A binder for this SnoaL-like domain-containing protein from Chloroflexota faced a problem of mixed chemistry. The site lay mostly on β-strands, where nonpolar side chains sat among acidic and basic ones, and a helical minibinder had to cover the former without stranding the latter. The structures and binding effects described here were all computed, not measured.

Target sequence: MDDQSPEAIVRAFVDHVNGGNLAGIASLLSDDIVFIDASGNVHRRDKSFMAGYLAQFPEYRIHVHGILLSGNGVAIIGQTTGSHVSPQVEANETIVWAAEVRDGLIAEWRIYAESE

Starting binder: MTLEEIRYKYEKLLVKVAKLVLDNDDDDDEGKSNWIKINVAQAIIEFMKAREYIEDEDKDDEEEEEIIEELEELIEILEKNYKILKKIKKKKQ

This is the structural model for those sequences.
């Protein structure tokens, strides 16, 4: 349980998001977590940020299409459903999530959205 | 280019390159695809890690110019890999 790679931690985080497991989400976040949304808004030290988003969008799902690794960093390539963005846009938009893992916890979660 | 303009250009480019990496996830590539994936992953993660430094409001002009130069180098890496990936994709079509 404690021998998780950065990839395993990020995949577990995505599974918790997709399953609506709010306690699981919080358990994988650093106290110093930085969330940065697709508009560039920065949310520091707010471990409840994702739970708040899921309260507004309970059908939000992250669909992983690929994962790239660099040291303690993980880049996820995929798409969303159930977000604040229209389904037509979601179906045609590639998202990159970049995560940094420190001491077995996610310390940064950044979203880069396709601009077209 | 301003720091904000370079950051925006970089963010648009990284998504485009990441998308092409998925399109070229073909084992027939004899490791070329894997090398490209490593370079692209590094560029994405280095950019993410640099964000707090980029947004430091106490930067002096020298620090800001250094960041601009580093981002320009990362942009060149991404553009090079983008061109390689597009060439590979056209060859497979």
């Amino acid at each position: 349980m404690d021998d998780q790679s950065p990839e395993a931690i990020v995949r577990a985080f995505v599974d918790h998001v997709n399953g609506g497991n709010l306690a699981g989400i919080a358990s994988l976040l650093s106290d110093d977590i930085v969330f940065i949304d697709a508009s560039g808004n920065v949310h520091r030290r707010d471990k409840s940020f994702m739970a708040g988003y899921l309260a507004q969008f309970p059908e939000y799902r992250i669909h992983v299409h690929g994962i790239l690794l660099s040291g303690n960093g993980v880049a996820i390539i995929g798409q969303t459903t159930g977000s604040h963005v229209s389904p037509q846009v979601e179906a045609n938009e590639t998202i990159v999530w970049a995560a940094e893992v420190r001491d077995g916890l996610i310390a940064e979660w950044r979203i880069y959205a396709e601009s077209e | 280019m301003t720091l904000e303009e370079i950051r925006y250009k970089y963010e648009k480019l990284l998504v485009k390159v990441a998308k092409l990496v998925l399109d070229n996830d073909d084992d027939d590539d004899e490791g070329k695809s894997n090398w490209i994936k490593i370079n692209v992953a590094q560029a994405i993660i280095e950019f993410m890690k640099a964000r707090e430094y980029i947004e430091d409001e106490d930067k002096d002009d020298e620090e800001e110019e250094e960041i601009i130069e580093e981002l320009e180098e990362l942009i060149e890496i991404l553009e090079k890999n983008y061109k390689i990936l597009k060439k590979i994709k056209k060859k497979k079509q």

Changes were made in the binder, each time to the parent, the best design up to that point.

## Design 1: Lys49Leu, Arg51Lys, Glu52Lys

In helix 2, Lys49 had hydrogen-bonded to target Asn72 and lain against Glu100. Arg51 had touched target Ile36 and the like-charged Arg110, and Glu52 had formed a salt bridge with target Arg44. With these three changes, the modelled complex seemed far more loosely bound. No reliable pose emerged. Placing lysine near target Arg44 may have caused repulsion, but the effects could not be separated.

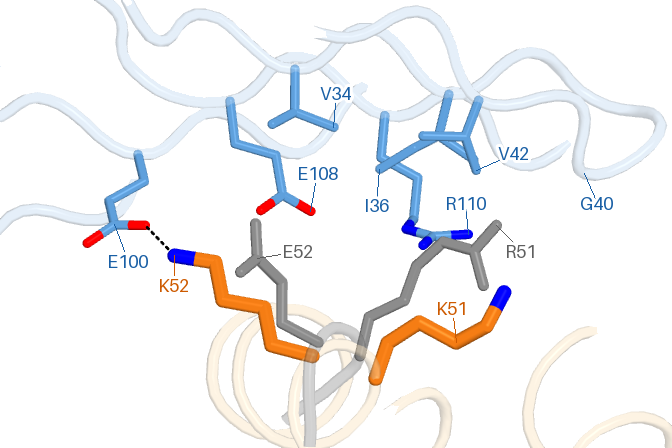
Arg51Lys and Glu52Lys near target Ile36, Glu108 and Arg110, with old side chains gray, new ones orange and target residues blue. Here and below, any dashes link polar atoms that lie close in one sampled model; the text counts only contacts that most of the models share.

## Design 2: Glu11His, Ile44Gly, Lys49Met

Glu11, in helix 1, had paired with target Arg110 and rested on Tyr112. Ile44 had touched target Ala75, and Lys49 target Asn72 and Glu100. Together, the changes tended to worsen predicted binding greatly. The binder's placement became uncertain, perhaps because an ion pair, nonpolar packing and a hydrogen bond were all at stake.

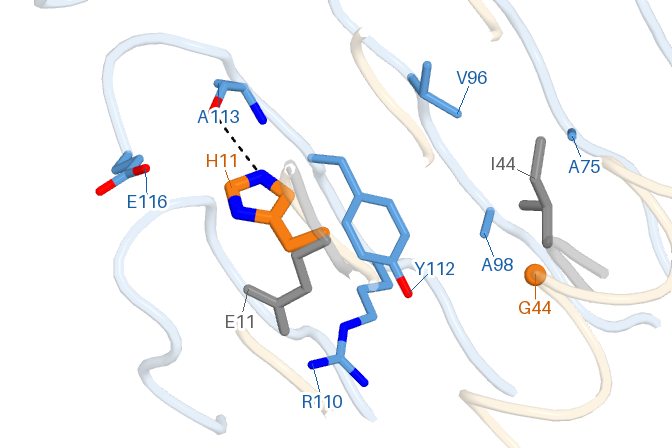
Glu11His and Ile44Gly with target Ala75, Arg110 and Tyr112.

## Design 3: Ala18Met

Ala18, in helix 1, had sat against target Ile77. For the Ala18Met variant, binding was expected to be much weaker than the parent's. No dependable arrangement was found, suggesting that the space had room for little more than a methyl group.

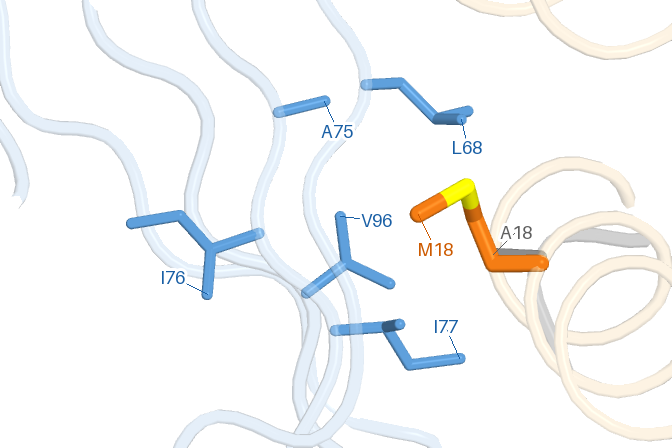
Ala18Met beside target Leu68, Ile77 and Val96.

## Design 4: Met48Ser

Met48, in helix 2, had stretched across target Ala98, Ala99, Glu100 and Glu108. With Met48Ser, the predicted complex seemed more loosely bound. Serine made a backbone hydrogen bond to target Arg110, while the Glu11 salt bridge and Lys49 hydrogen bond disappeared. A short polar residue apparently could not replace methionine's broad coverage.

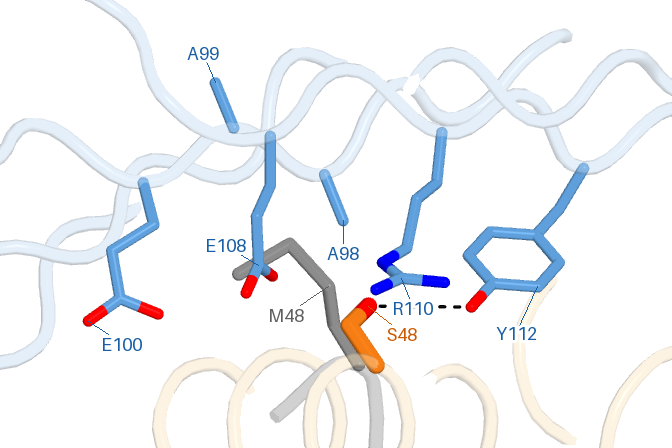
Met48Ser with target Ala98, Ala99, Glu100, Glu108 and Arg110.

## Design 5: Ile44Pro

Ile44 had met target Ala75 from within helix 2. Proline here tended to worsen modelled binding sharply and left no credible pose. Lacking an amide hydrogen, it probably disturbed a helix that carried much of the interface.

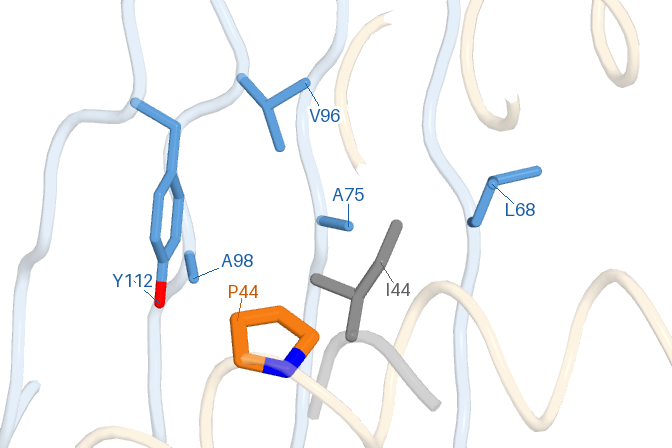
Ile44Pro near target Ala75, Val96 and Ala98.

## Design 6: Glu11Ala

Glu11 had engaged target Arg110 and Tyr112. For the Glu11Ala variant, expected binding was far weaker than the parent's. Alanine only grazed target Tyr112 and Ala113. Binder Val15 and Phe47 also left that tyrosine, and Lys49 lost its hydrogen bond, so the glutamate may have held both helices in register.

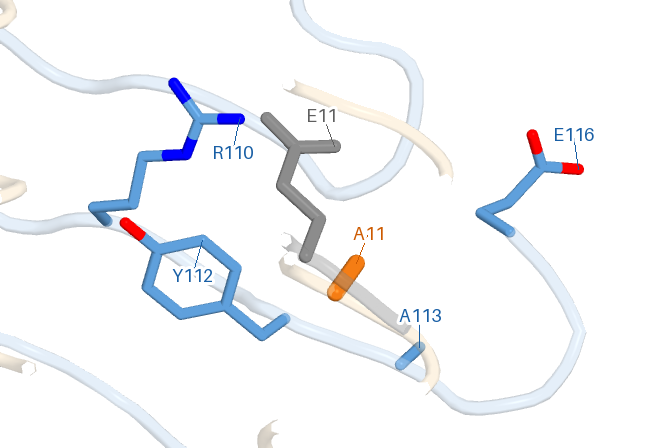
Glu11Ala facing target Arg110, Tyr112 and Ala113.

## Design 7: Ala41Gly

Ala41, in helix 2, had rested on target Leu68 and Leu69. With Ala41Gly, the computed complex seemed more tightly bound, and this design became the parent. Glycine merely brushed target Leu68 and Ser70, but binder Val40 now reached Leu68 and Ile45 reached target Ala75. Removing the methyl group plausibly let the helix settle closer.

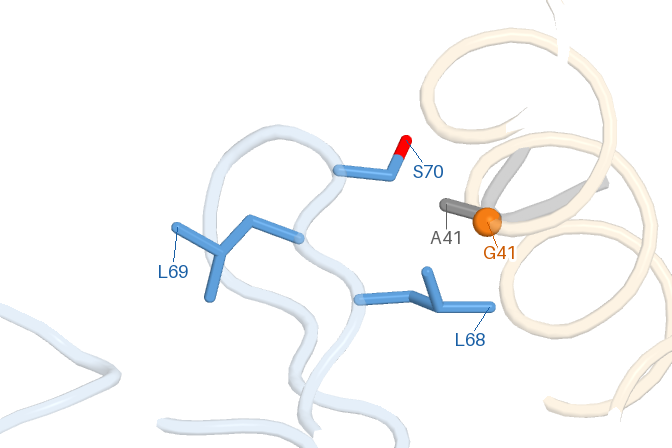
Ala41Gly beside target Leu68, Leu69 and Ser70.

## Design 8: Val40Trp, Lys49Leu, Glu52Asp

Val40 had touched target Leu68, and Lys49 still met target Asn72 and Glu100, while Glu52 no longer had a steady partner. These helix 2 changes together tended to worsen predicted binding severely, leaving the pose unresolved. Crowding by tryptophan and loss of the lysine's hydrogen bond were both possible causes.

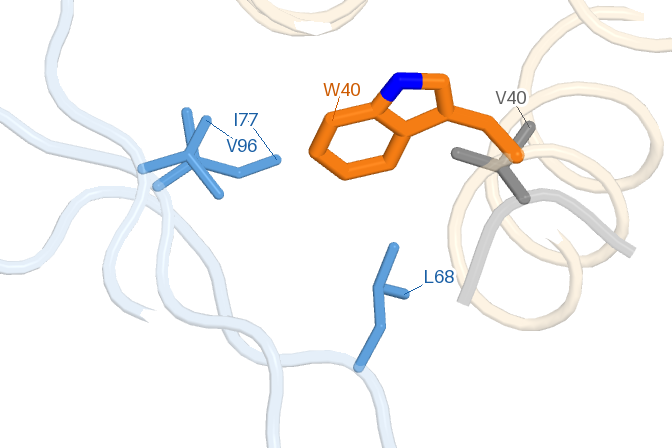
Val40Trp near target Leu68, Ile77 and Val96.

## Design 9: Tyr10Phe

Tyr10, in helix 1, had made no lasting contact with the target. For the Tyr10Phe variant, binding was expected to be stronger than the parent's, and the change was kept. Phenylalanine also stayed clear of the target, and binder Ile44 lost touch with target Ala75 and Val96. The contacts did not explain the gain.

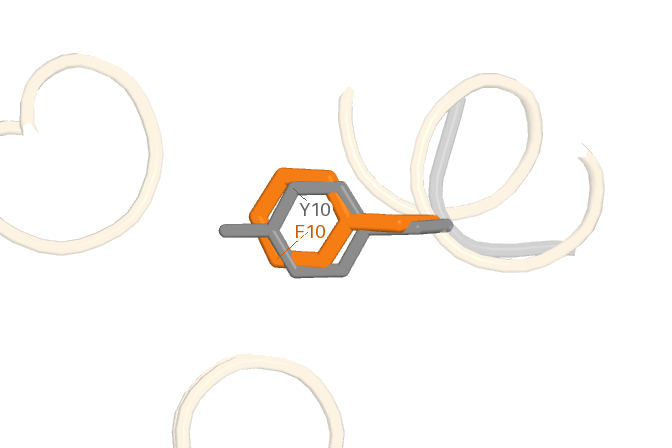
Tyr10Phe, with no target residue near enough to draw.

## Design 10: Leu22Arg

Leu22, in helix 1, had lain against target His65 and Ile77. With Leu22Arg, the modelled complex seemed about as tightly bound, and the parent stood. Arginine kept those contacts and hydrogen-bonded to target Thr94. Its aliphatic stem probably stood in for leucine, while the new bond brought no evident benefit.

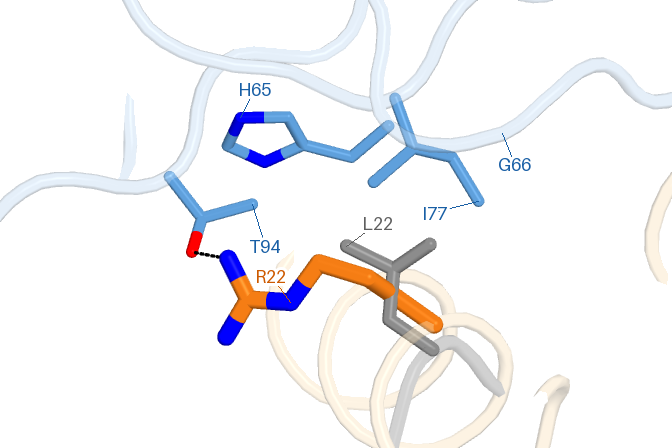
Leu22Arg with target His65, Ile77 and Thr94.

## Design 11: Arg51Gln

In this parent, Arg51 had touched target Ile36 and paired with Glu108, close to the like-charged Arg44. Glutamine tended to leave predicted binding alone and was not adopted. It lay against target Arg110, whose salt bridge passed from binder Glu11 to Glu55, and binder Lys12 lost a hydrogen bond to the backbone of target Glu116. Removing both an attraction and a repulsion may have evened out.

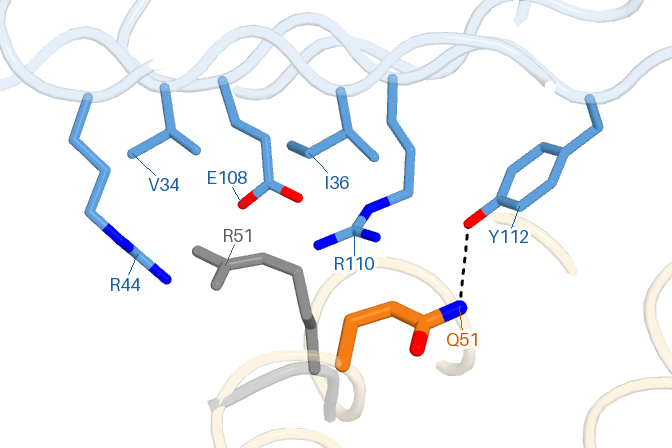
Arg51Gln among target Ile36, Arg44, Glu108 and Arg110.

## Design 12: Val21Ile, Glu30Asp, Ile75Thr

Val21, in helix 1, had only skimmed target Leu68 and Ile77. Glu30, in a loop, and Ile75, in helix 3, had no steady target contacts. For this variant, expected binding was stronger than the parent's, and all three changes were carried forward. Ile21 packed against target Leu68 as binder Val40 withdrew, while Asp30 and Thr75 remained unengaged. Isoleucine's extra reach might have helped, but it was never tested alone.

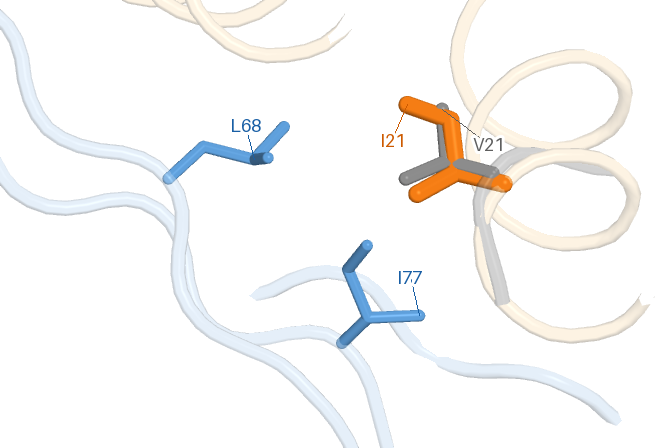
Val21Ile beside target Leu68 and Ile77.

## Design 13: Glu11Ser, Leu14Met, Ile45Arg

Glu11 had held target Arg110 and Tyr112, and nearby Leu14 had covered target Val96 and Tyr112. Ile45, in helix 2, had lain on target Ser70, Gly73 and Val74. With these changes, the predicted complex seemed much more loosely bound. No trustworthy pose remained. Given Design 6, losing the glutamate could have sufficed, though a bulky charge at position 45 may have contributed.

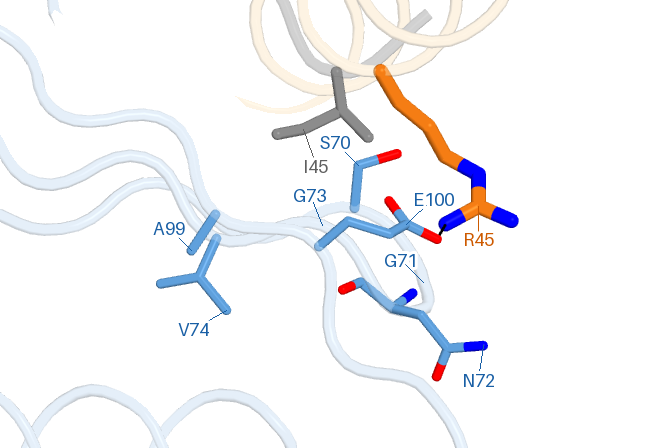
Ile45Arg near target Ser70, Gly73 and Val74.

## Design 14: Ile45Val

Ile45 had spanned target Ser70, Gly73 and Val74. Shortening it to valine tended to leave modelled binding unchanged, so the parent was retained. Valine still met target Ser70 and Gly73, suggesting that a smaller branched, nonpolar residue covered enough of the patch.

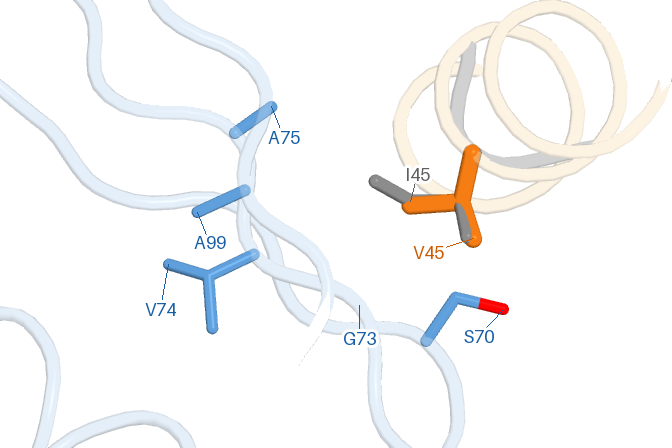
Ile45Val with target Ser70, Gly73 and Val74.

## Design 15: Ala18Thr, Phe47Lys, Glu55Arg

Ala18 had touched target Ile77. In helix 2, Phe47 had rested on target Tyr112, and Glu55 had paired with target Arg44. For this variant, binding was expected to be far weaker than the parent's, and no convincing pose was obtained. Threonine, like methionine earlier, may have crowded position 18, but the lost aromatic ring and reversed charge were equally plausible causes.

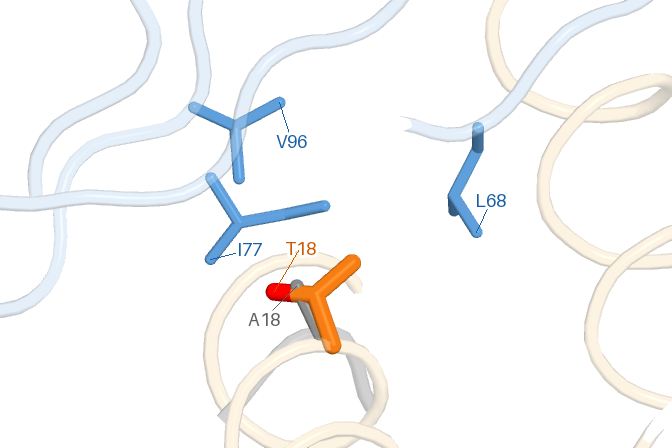
Ala18Thr near target Leu68, Ile77 and Val96.

## Design 16: Lys19Pro

Lys19, in helix 1, had touched target Thr94 and formed a salt bridge with Glu114. With Lys19Pro, the computed complex seemed about as tightly bound, and the change was not kept. Proline retained only the Thr94 contact. Binder Val15 shifted from target Thr94 to Ala113, Ile21 reached target Ile77, and Ile44 regained target Ala75. This repacking may have offset the lost ion pair.

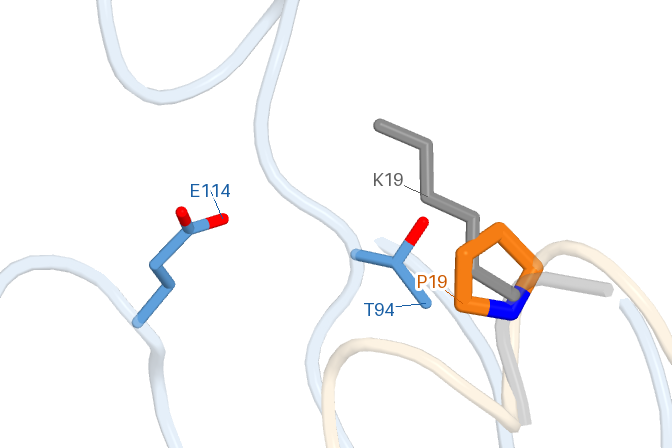
Lys19Pro beside target Thr94 and Glu114.

## What the target favored

The best design was Design 12, which carried Tyr10Phe, Val21Ile, Glu30Asp, Ala41Gly and Ile75Thr. It was predicted to bind far better than the starting binder, with a confidently modelled interface.

Final binder: MTLEEIRYKFEKLLVKVAKLILDNDDDDDDGKSNWIKINVGQAIIEFMKAREYIEDEDKDDEEEEEIIEELEELTEILEKNYKILKKIKKKKQ

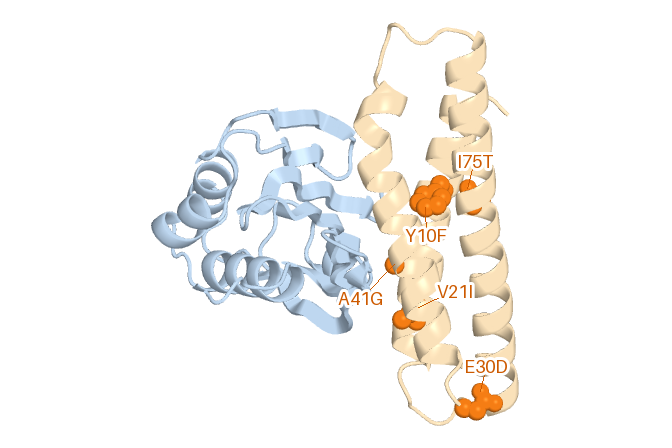
The final complex, with the target pale blue, the binder pale orange and side chains that differ from the start as orange spheres.

The predictions favored two helices presenting nonpolar side chains fitted to the available space. Binder Leu14, Val15 and Phe47 gathered around target Tyr112, Ile21 met target Leu68, and the long Met48 covered the strand around target Ala98. Small residues were preferred at binder positions 18 and 41, alanine and glycine respectively, while position 45 accepted isoleucine or valine.

Among the binder's charged residues, Glu11, opposite target Arg110, had the clearest support. Lys49 and Glu55 also had polar partners, target Asn72 and Arg44, but were never changed alone. Positions 19, 22 and 51 each tolerated a quite different side chain. The predictions argued against removing the acid at 11, enlarging 18, putting proline at 44 or making 48 short and polar.